# Side-chain changes at a modelled nanobody interface

The target was the S1 RNA-binding domain-containing transcription accessory protein from Lactobacillales.

Target sequence: MNIGFETLKDIINALIQPGRDMRDSMSGPLLRKDVLSMEDLQAGMEIKGTVRNVLDFGAFVDIGVKQDGLVHISKLSPKFVKKPNDIVSVGEIVTVWIEQVDLQKGRISLTMIDPGESK

Starting nanobody, numbered sequentially like the target: QVQLQESGGGLVQAGGSLKLSCTASGLTVSDSDMGWFRQIARKKREFVASINGPRGYINYLDSVKGRFIISRDDAKNTLYLQMNSLKPEDTAVYYCAARRASPWYDPGDATIYWGQGTQVTVSS

Modelled complex:
């Protein structure tokens, strides 16, 4: 099913919620490179997150900041994924890595494929 | 408009080899999730092999590991499946499949594009 731009905007607006404070689950403050907001995110960071929505193009994952991140269907698994629901379900806790952060558009790209893994 | 054109199927004796090709237009093979599926009549298409994204993650169905080799040629925008040590149970219509890989949402990202298929028949 194709989702139109106006429908996608409505879905994204409904997903924007205050995230959990990630500081409580992190190591000590002097050694922390962990996240309080989108500006703290760096590519390659490993984060546990909760799947909030599963759509035909991917999954939105709550990583503890205000914006959920997108795991695109191509990033759910190194295998050829037909449907995101074959890999993840709403409410599931998953490991993700930050791929890109677009502060201007307020969006976060995630992968469930370990960037350090050999192919 | 994405198009996938398979070729290389045919009739071969058990133990023989065939090389399938899939030439793509309207999408870039090296930037996409690419795969081969096969179908025996009236059954669901079965995954055979894939090579995914720019990093080229390769996966095989367990029963074809060691016999089949998936590859791609970026200059020709073509996906290949070298099939060796063929068995009668490998008889099927083989389909090329593609999906664009992207870090962000674009229209059509969920679409799997399919070729029309090429018949592989392995006689005993």

All structures and binding outcomes were computed predictions, not measurements.

## 1. S102A/D109T

In CDR3, Ser102 made backbone hydrogen bonds to target His72 and Ser74, while Asp109 hydrogen-bonded to His72. Both also packed against that histidine. The mutant was predicted to improve binding and became the parent. Ala102 and Thr109 preserved these contacts, and binder Arg55 newly packed against target Pro115. Neither the serine hydroxyl nor the aspartate charge appeared necessary.

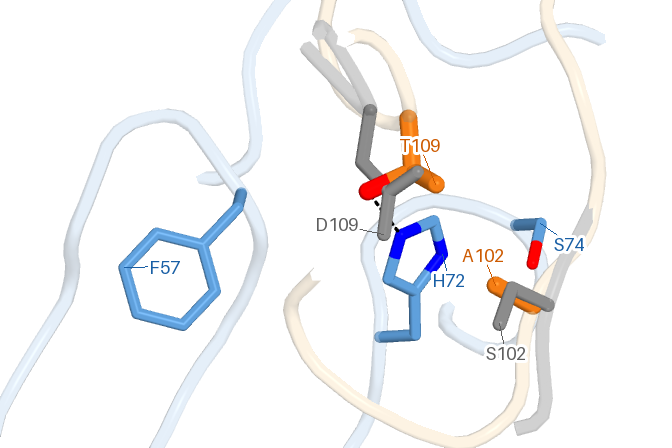
S102A/D109T beside target Phe57, His72 and Ser74, with old side chains gray, new ones orange and target residues blue. In every panel, a dashed line is a polar contact in that particular model; the text goes by what most predictions agree on, which may be fewer bonds.

## 2. G35F/R99F

Gly35 in CDR1 grazed target Phe80. Arg99 in CDR3 packed against target Ile73 and Phe80 and hydrogen-bonded to the Val81 backbone. The modelled interface deteriorated sharply, and no reliable binding arrangement emerged. Phenylalanine cannot replace arginine's side-chain hydrogen bonding, and a ring at position 35 may also have caused crowding.

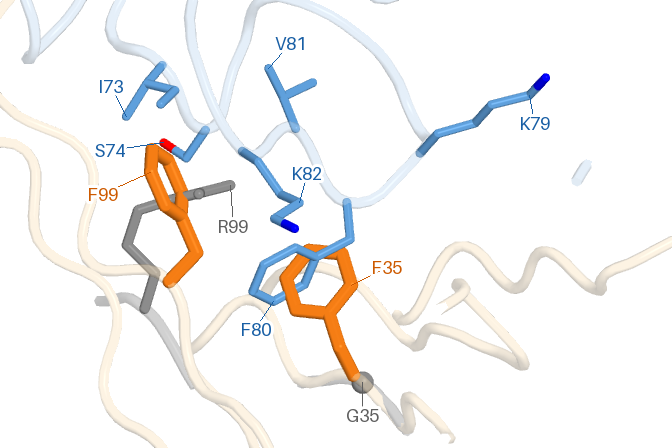
G35F/R99F overlaid on the parent's pose, near target Ile73, Phe80 and Val81.

## 3. N52Y/Y105M

Asn52 in CDR2 hydrogen-bonded to the backbone of target Pro78 and Lys79 and touched Phe80; Tyr105 in CDR3 lay against target Phe57. This mutant was a far poorer predicted binder and could not be placed with confidence. Tyrosine may have been too bulky so near the target backbone, while methionine removed an aromatic pairing.

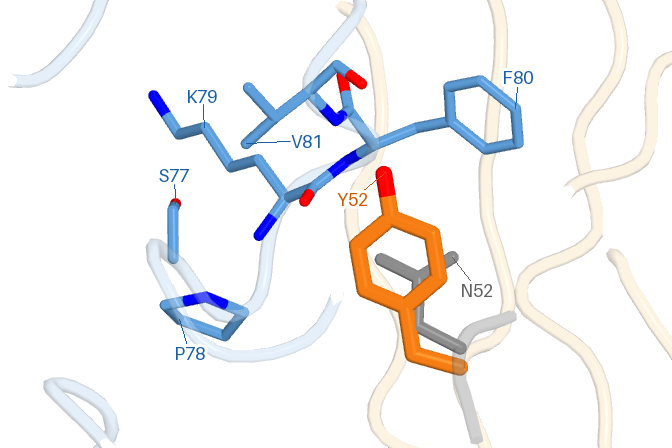
N52Y overlaid on the parent's pose, near target Pro78, Lys79 and Phe80.

## 4. G56N/Y105K

Gly56 in CDR2 brushed target Lys119, and Tyr105 rested on target Phe57. The changes brought a predicted loss. Asn56 remained marginal, and Lys105 found no stable partner. Binder Pro107 took up contact with target Phe57, but Pro103 lost its hydrogen bond to target Ser109. A flexible, charged lysine was probably a poor substitute for a ring on this hydrophobic surface.

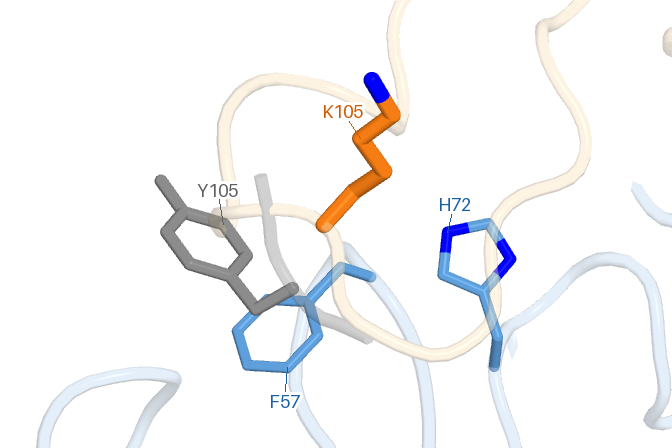
Y105K with target Phe57 and His72.

## 5. N52T/A101I

Asn52 bonded to the backbone of target Pro78 and Lys79, whereas Ala101 in CDR3 scarcely reached target Ser74. A large predicted gain made this mutant the new parent. Thr52 retained the Pro78 bond and packing on target Phe80, though not the Lys79 bond, and Ile101 packed against Ser74. Isoleucine plausibly filled space that alanine had left empty, but neither change was tested alone.

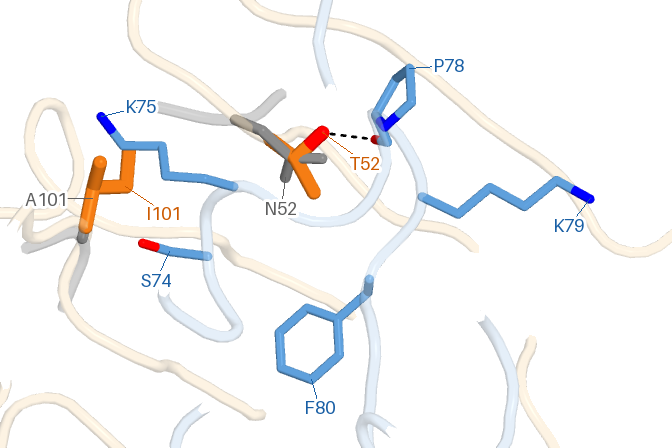
N52T/A101I with target Ser74, Pro78, Lys79 and Phe80.

## 6. D33Q/A110L

Asp33 in CDR1 sat against target Phe80, and Ala110 in CDR3 against target Phe57. Enlarging both was predicted to impair binding severely. Both contacts survived, and Leu110 also reached target Asp56. However, binder Thr52 left Phe80, and Arg55 lost contacts with target Pro115 and Glu117. The larger side chains may have shifted CDR2 out of position.

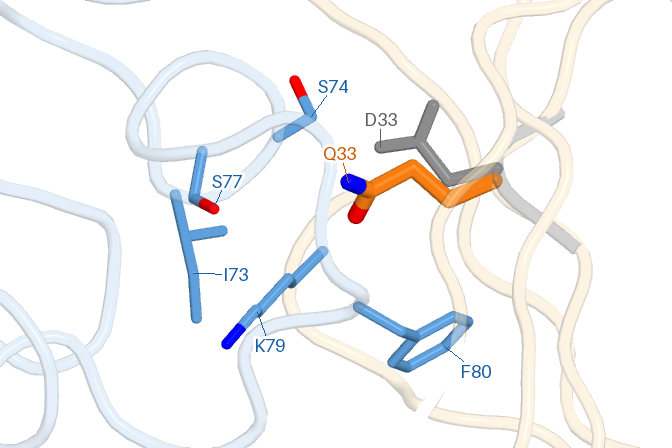
D33Q near target Ser74 and Phe80, with the parent overlaid on the mutant's pose.

## 7. A102Y/W104H

Ala102 nestled against target His72 and Ser74. Trp104, also in CDR3, covered target Gln100, Asp102, Arg107, Ile108 and Ser109. The result was a large predicted loss. Tyr102 lost its backbone hydrogen bonds, and His104 bonded to target Gln100 and Ser109 but packed only on Gln100. The new polar contacts apparently could not offset the lost tryptophan surface and the disturbance at position 102.

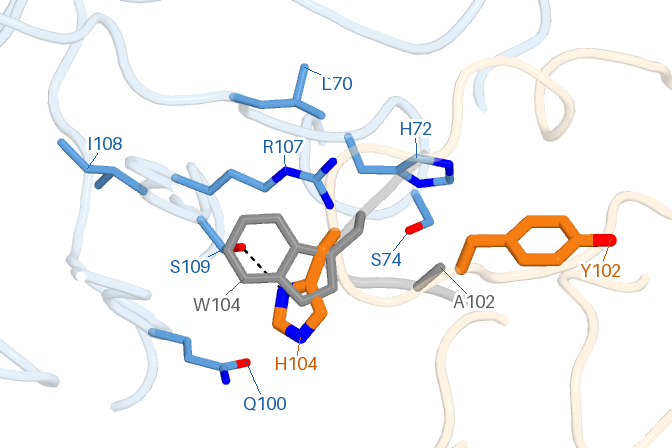
A102Y/W104H with target His72, Ser74, Gln100, Arg107 and Ser109.

## 8. D33E/M34F

Asp33 packed on target Phe80, which its CDR1 neighbour Met34 only skimmed. Predicted binding fell steeply. Glu33 additionally reached target Ser74 and Phe34 stayed peripheral, while binder Thr52 lost its hold on target Pro78 and Phe80. As with glutamine, a longer residue at position 33 seemed to displace CDR2, although Phe34 could also have disturbed the nanobody core.

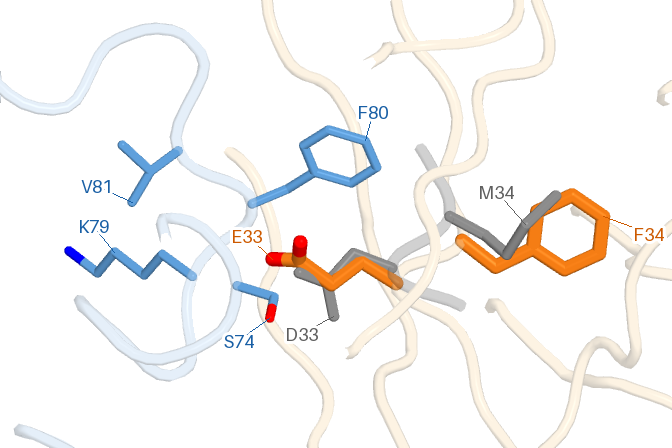
D33E/M34F with target Ser74, Lys79 and Phe80.

## 9. G56N/T109Q

Gly56 lay just within reach of target Lys119, and Thr109 hydrogen-bonded to target His72. The modelled interface deteriorated markedly. Asn56 made no lasting contact, Gln109 barely met His72, and binder Ala102 lost its backbone bonds to target His72 and Ser74. Glutamine was perhaps too long for a site that had accommodated aspartate and threonine.

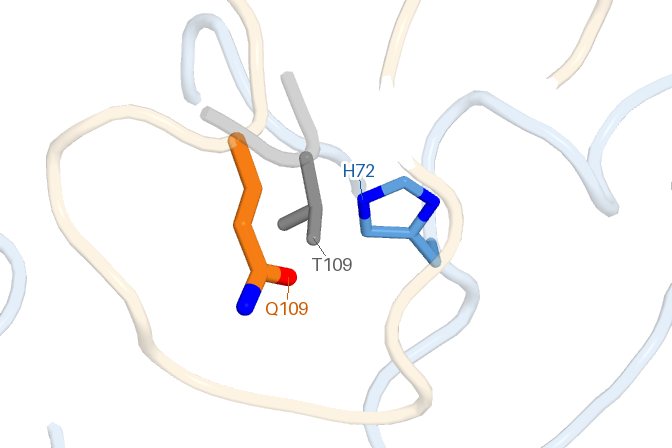
T109Q with target His72.

## 10. I101L/A110S

Ile101 packed against target Ser74, and Ala110 against target Phe57. Though chemically modest, the changes produced a much poorer predicted binder. Leu101 largely withdrew from Ser74, Ser110 stayed on Phe57, and binder Tyr57 lost target Lys119. Isoleucine's branch near the backbone may have fitted better than leucine's, and a hydroxyl may have suited the phenyl ring less than a plain methyl.

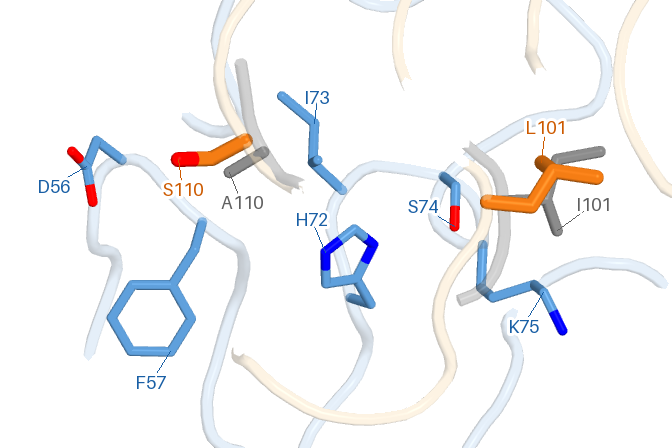
I101L/A110S with target Phe57 and Ser74.

## 11. S30R/D33N

Ser30 in CDR1 had no persistent target contact, while Asp33 touched target Phe80. The modelled interface improved, and the mutant replaced the parent. Arg30 also stayed clear of the target, but Asn33 kept Phe80 and added a hydrogen bond to the target Ser74 backbone. Binder Arg99 gained contacts with target Ser74 and Lys82, although Thr52 lost its Phe80 packing and Ala102 its His72 bond. Asparagine probably helped by supplying a hydrogen-bond donor at aspartate's length; a contribution from Arg30 could not be excluded.

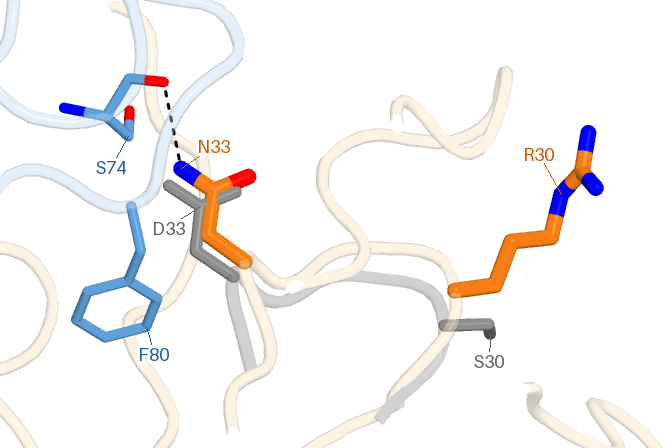
S30R/D33N with target Ser74 and Phe80.

## 12. G56P/Y57F

Gly56 made glancing contact with target Lys119. Tyr57, next to it in CDR2, packed on target Pro78, Ile113 and Lys119 and bonded to the Glu117 backbone. Predicted binding was essentially unchanged, so the parent was retained. Pro56 remained peripheral, and Phe57 of the binder packed on target Pro78, Ile113 and Glu117 without the hydrogen bond. The ring thus seemed more important than its hydroxyl.

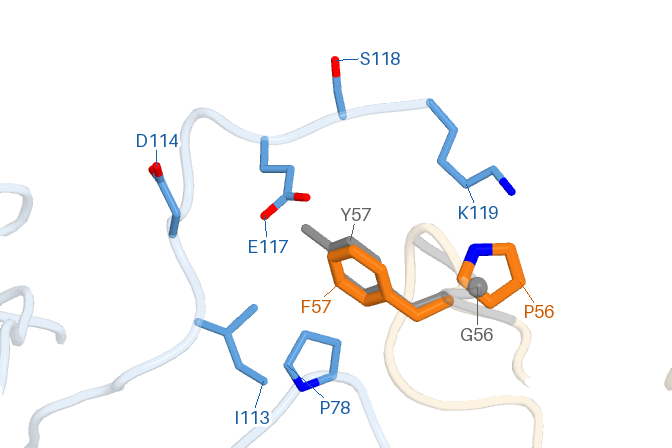
G56P/Y57F with target Pro78, Ile113, Glu117 and Lys119.

## 13. R55H/A98V

Arg55 in CDR2 hydrogen-bonded to the backbone of target Asp114, Pro115 and Glu117, and through its own backbone to Lys119. Ala98 in CDR3 grazed target Phe80. These changes were predicted to impair binding greatly. His55 only brushed target Ser118 and Lys119, and Val98 made no consistent contact. Histidine likely lacked the reach and donor groups to hold the target's C-terminal segment.

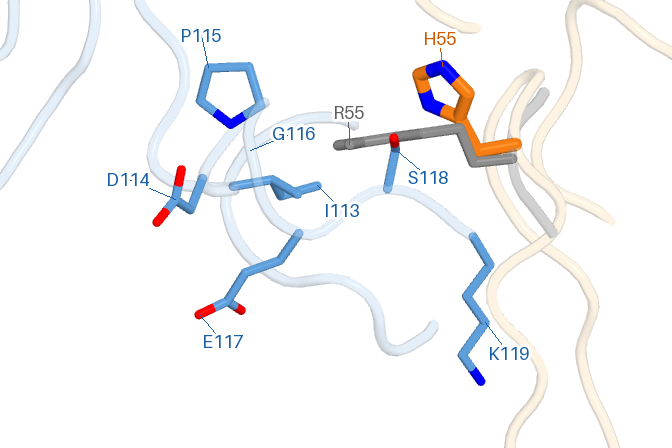
R55H with target Asp114, Pro115, Glu117 and Lys119.

## 14. T52M/R99K

Thr52 touched and hydrogen-bonded to target Pro78. Arg99 packed on target Ile73 and Ser74 and bonded to the backbone of Val81 and Lys82. A large predicted loss followed, leaving the pose uncertain. Methionine, like tyrosine earlier, may have been oversized at position 52. Lysine kept the charge at position 99 but lacked arginine's broad, hydrogen-bonding guanidinium group.

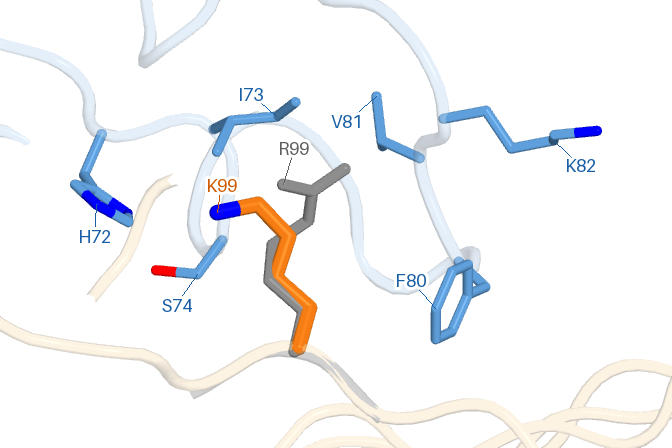
R99K overlaid on the parent's pose, near target Ile73, Ser74, Val81 and Lys82.

## 15. R99F/A102S

Arg99 engaged target Ile73, Ser74, Val81 and Lys82, while Ala102 contacted target His72 and Ser74. The mutant was a much poorer predicted binder, with no dependable pose. Because the starting design had accommodated Ser102, the loss of arginine was the likelier cause, consistent with the other replacements at position 99.

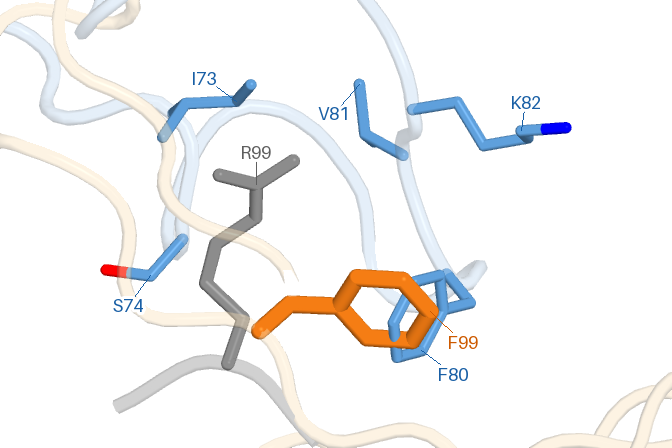
R99F overlaid on the parent's pose, near target Ile73, Phe80, Val81 and Lys82.

## 16. G56L/W104D

Gly56 bordered target Lys119, and Trp104 spanned the target strands bearing Gln100, Asp102 and Arg107 to Ser109. The modelled interface deteriorated substantially. Leu56 found no steady partner, and Asp104 merely skimmed target Leu70, His72 and Ser109. Binder Tyr105 picked up target Phe60, Leu70 and Arg107, but Arg55 lost hydrogen bonds to target Pro115, Glu117 and Lys119. Aspartate, like histidine, was probably too small to cover the patch, and Leu56 may have unsettled CDR2.

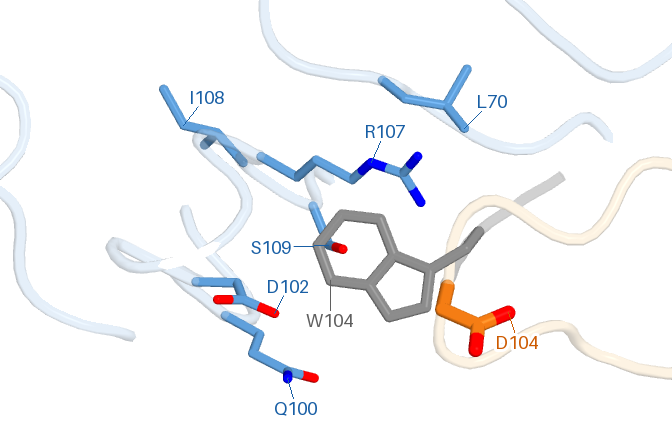
W104D with target Leu70, Gln100, Asp102, Arg107 and Ser109.

## Final design and target preferences

Mutant 11 was the best overall, carrying S30R/D33N/N52T/A101I/S102A/D109T. It had a confidently modelled interface and was a far better predicted binder than the starting nanobody.

Final sequence: QVQLQESGGGLVQAGGSLKLSCTASGLTVRDSNMGWFRQIARKKREFVASITGPRGYINYLDSVKGRFIISRDDAKNTLYLQMNSLKPEDTAVYYCAARRIAPWYDPGTATIYWGQGTQVTVSS

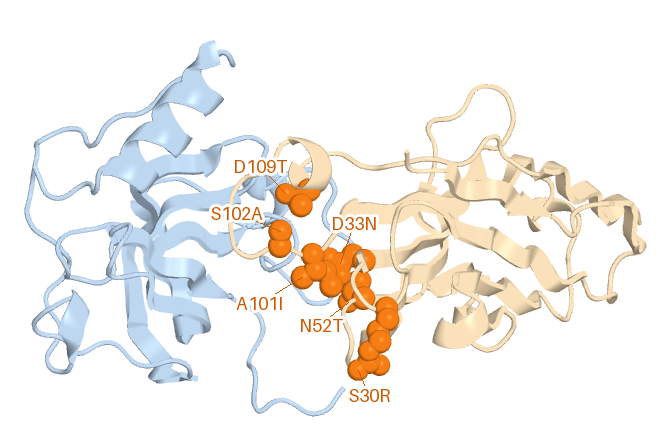
The final complex, with the target pale blue, the binder pale orange and side chains differing from the start as orange spheres.

Because changes came in pairs, preferences at single positions remained inferences. The predictions favored arginines at binder positions 55 and 99, reaching the target backbone around Pro115 and Val81. They also favored binder aromatics: Trp104 over the target strands, Tyr105 on target Phe57, and tyrosine or phenylalanine at 57 against target Pro78 and Ile113. Framework Phe37 and CDR3 Ile112, never varied, packed on target Phe80 and Lys82.

Elsewhere, the predictions favored close-fitting binder residues: Asn33 and Thr52 as short polar partners for the backbone of target Ser74 and Pro78, Ile101 against Ser74, Ala102 and Thr109 beside target His72, and Ala110 on target Phe57. They disfavored longer or bulkier side chains at binder positions 33, 52, 102, 109 and 110, asparagine or leucine at 56, replacement of either arginine, and loss of the large rings at 104 and 105.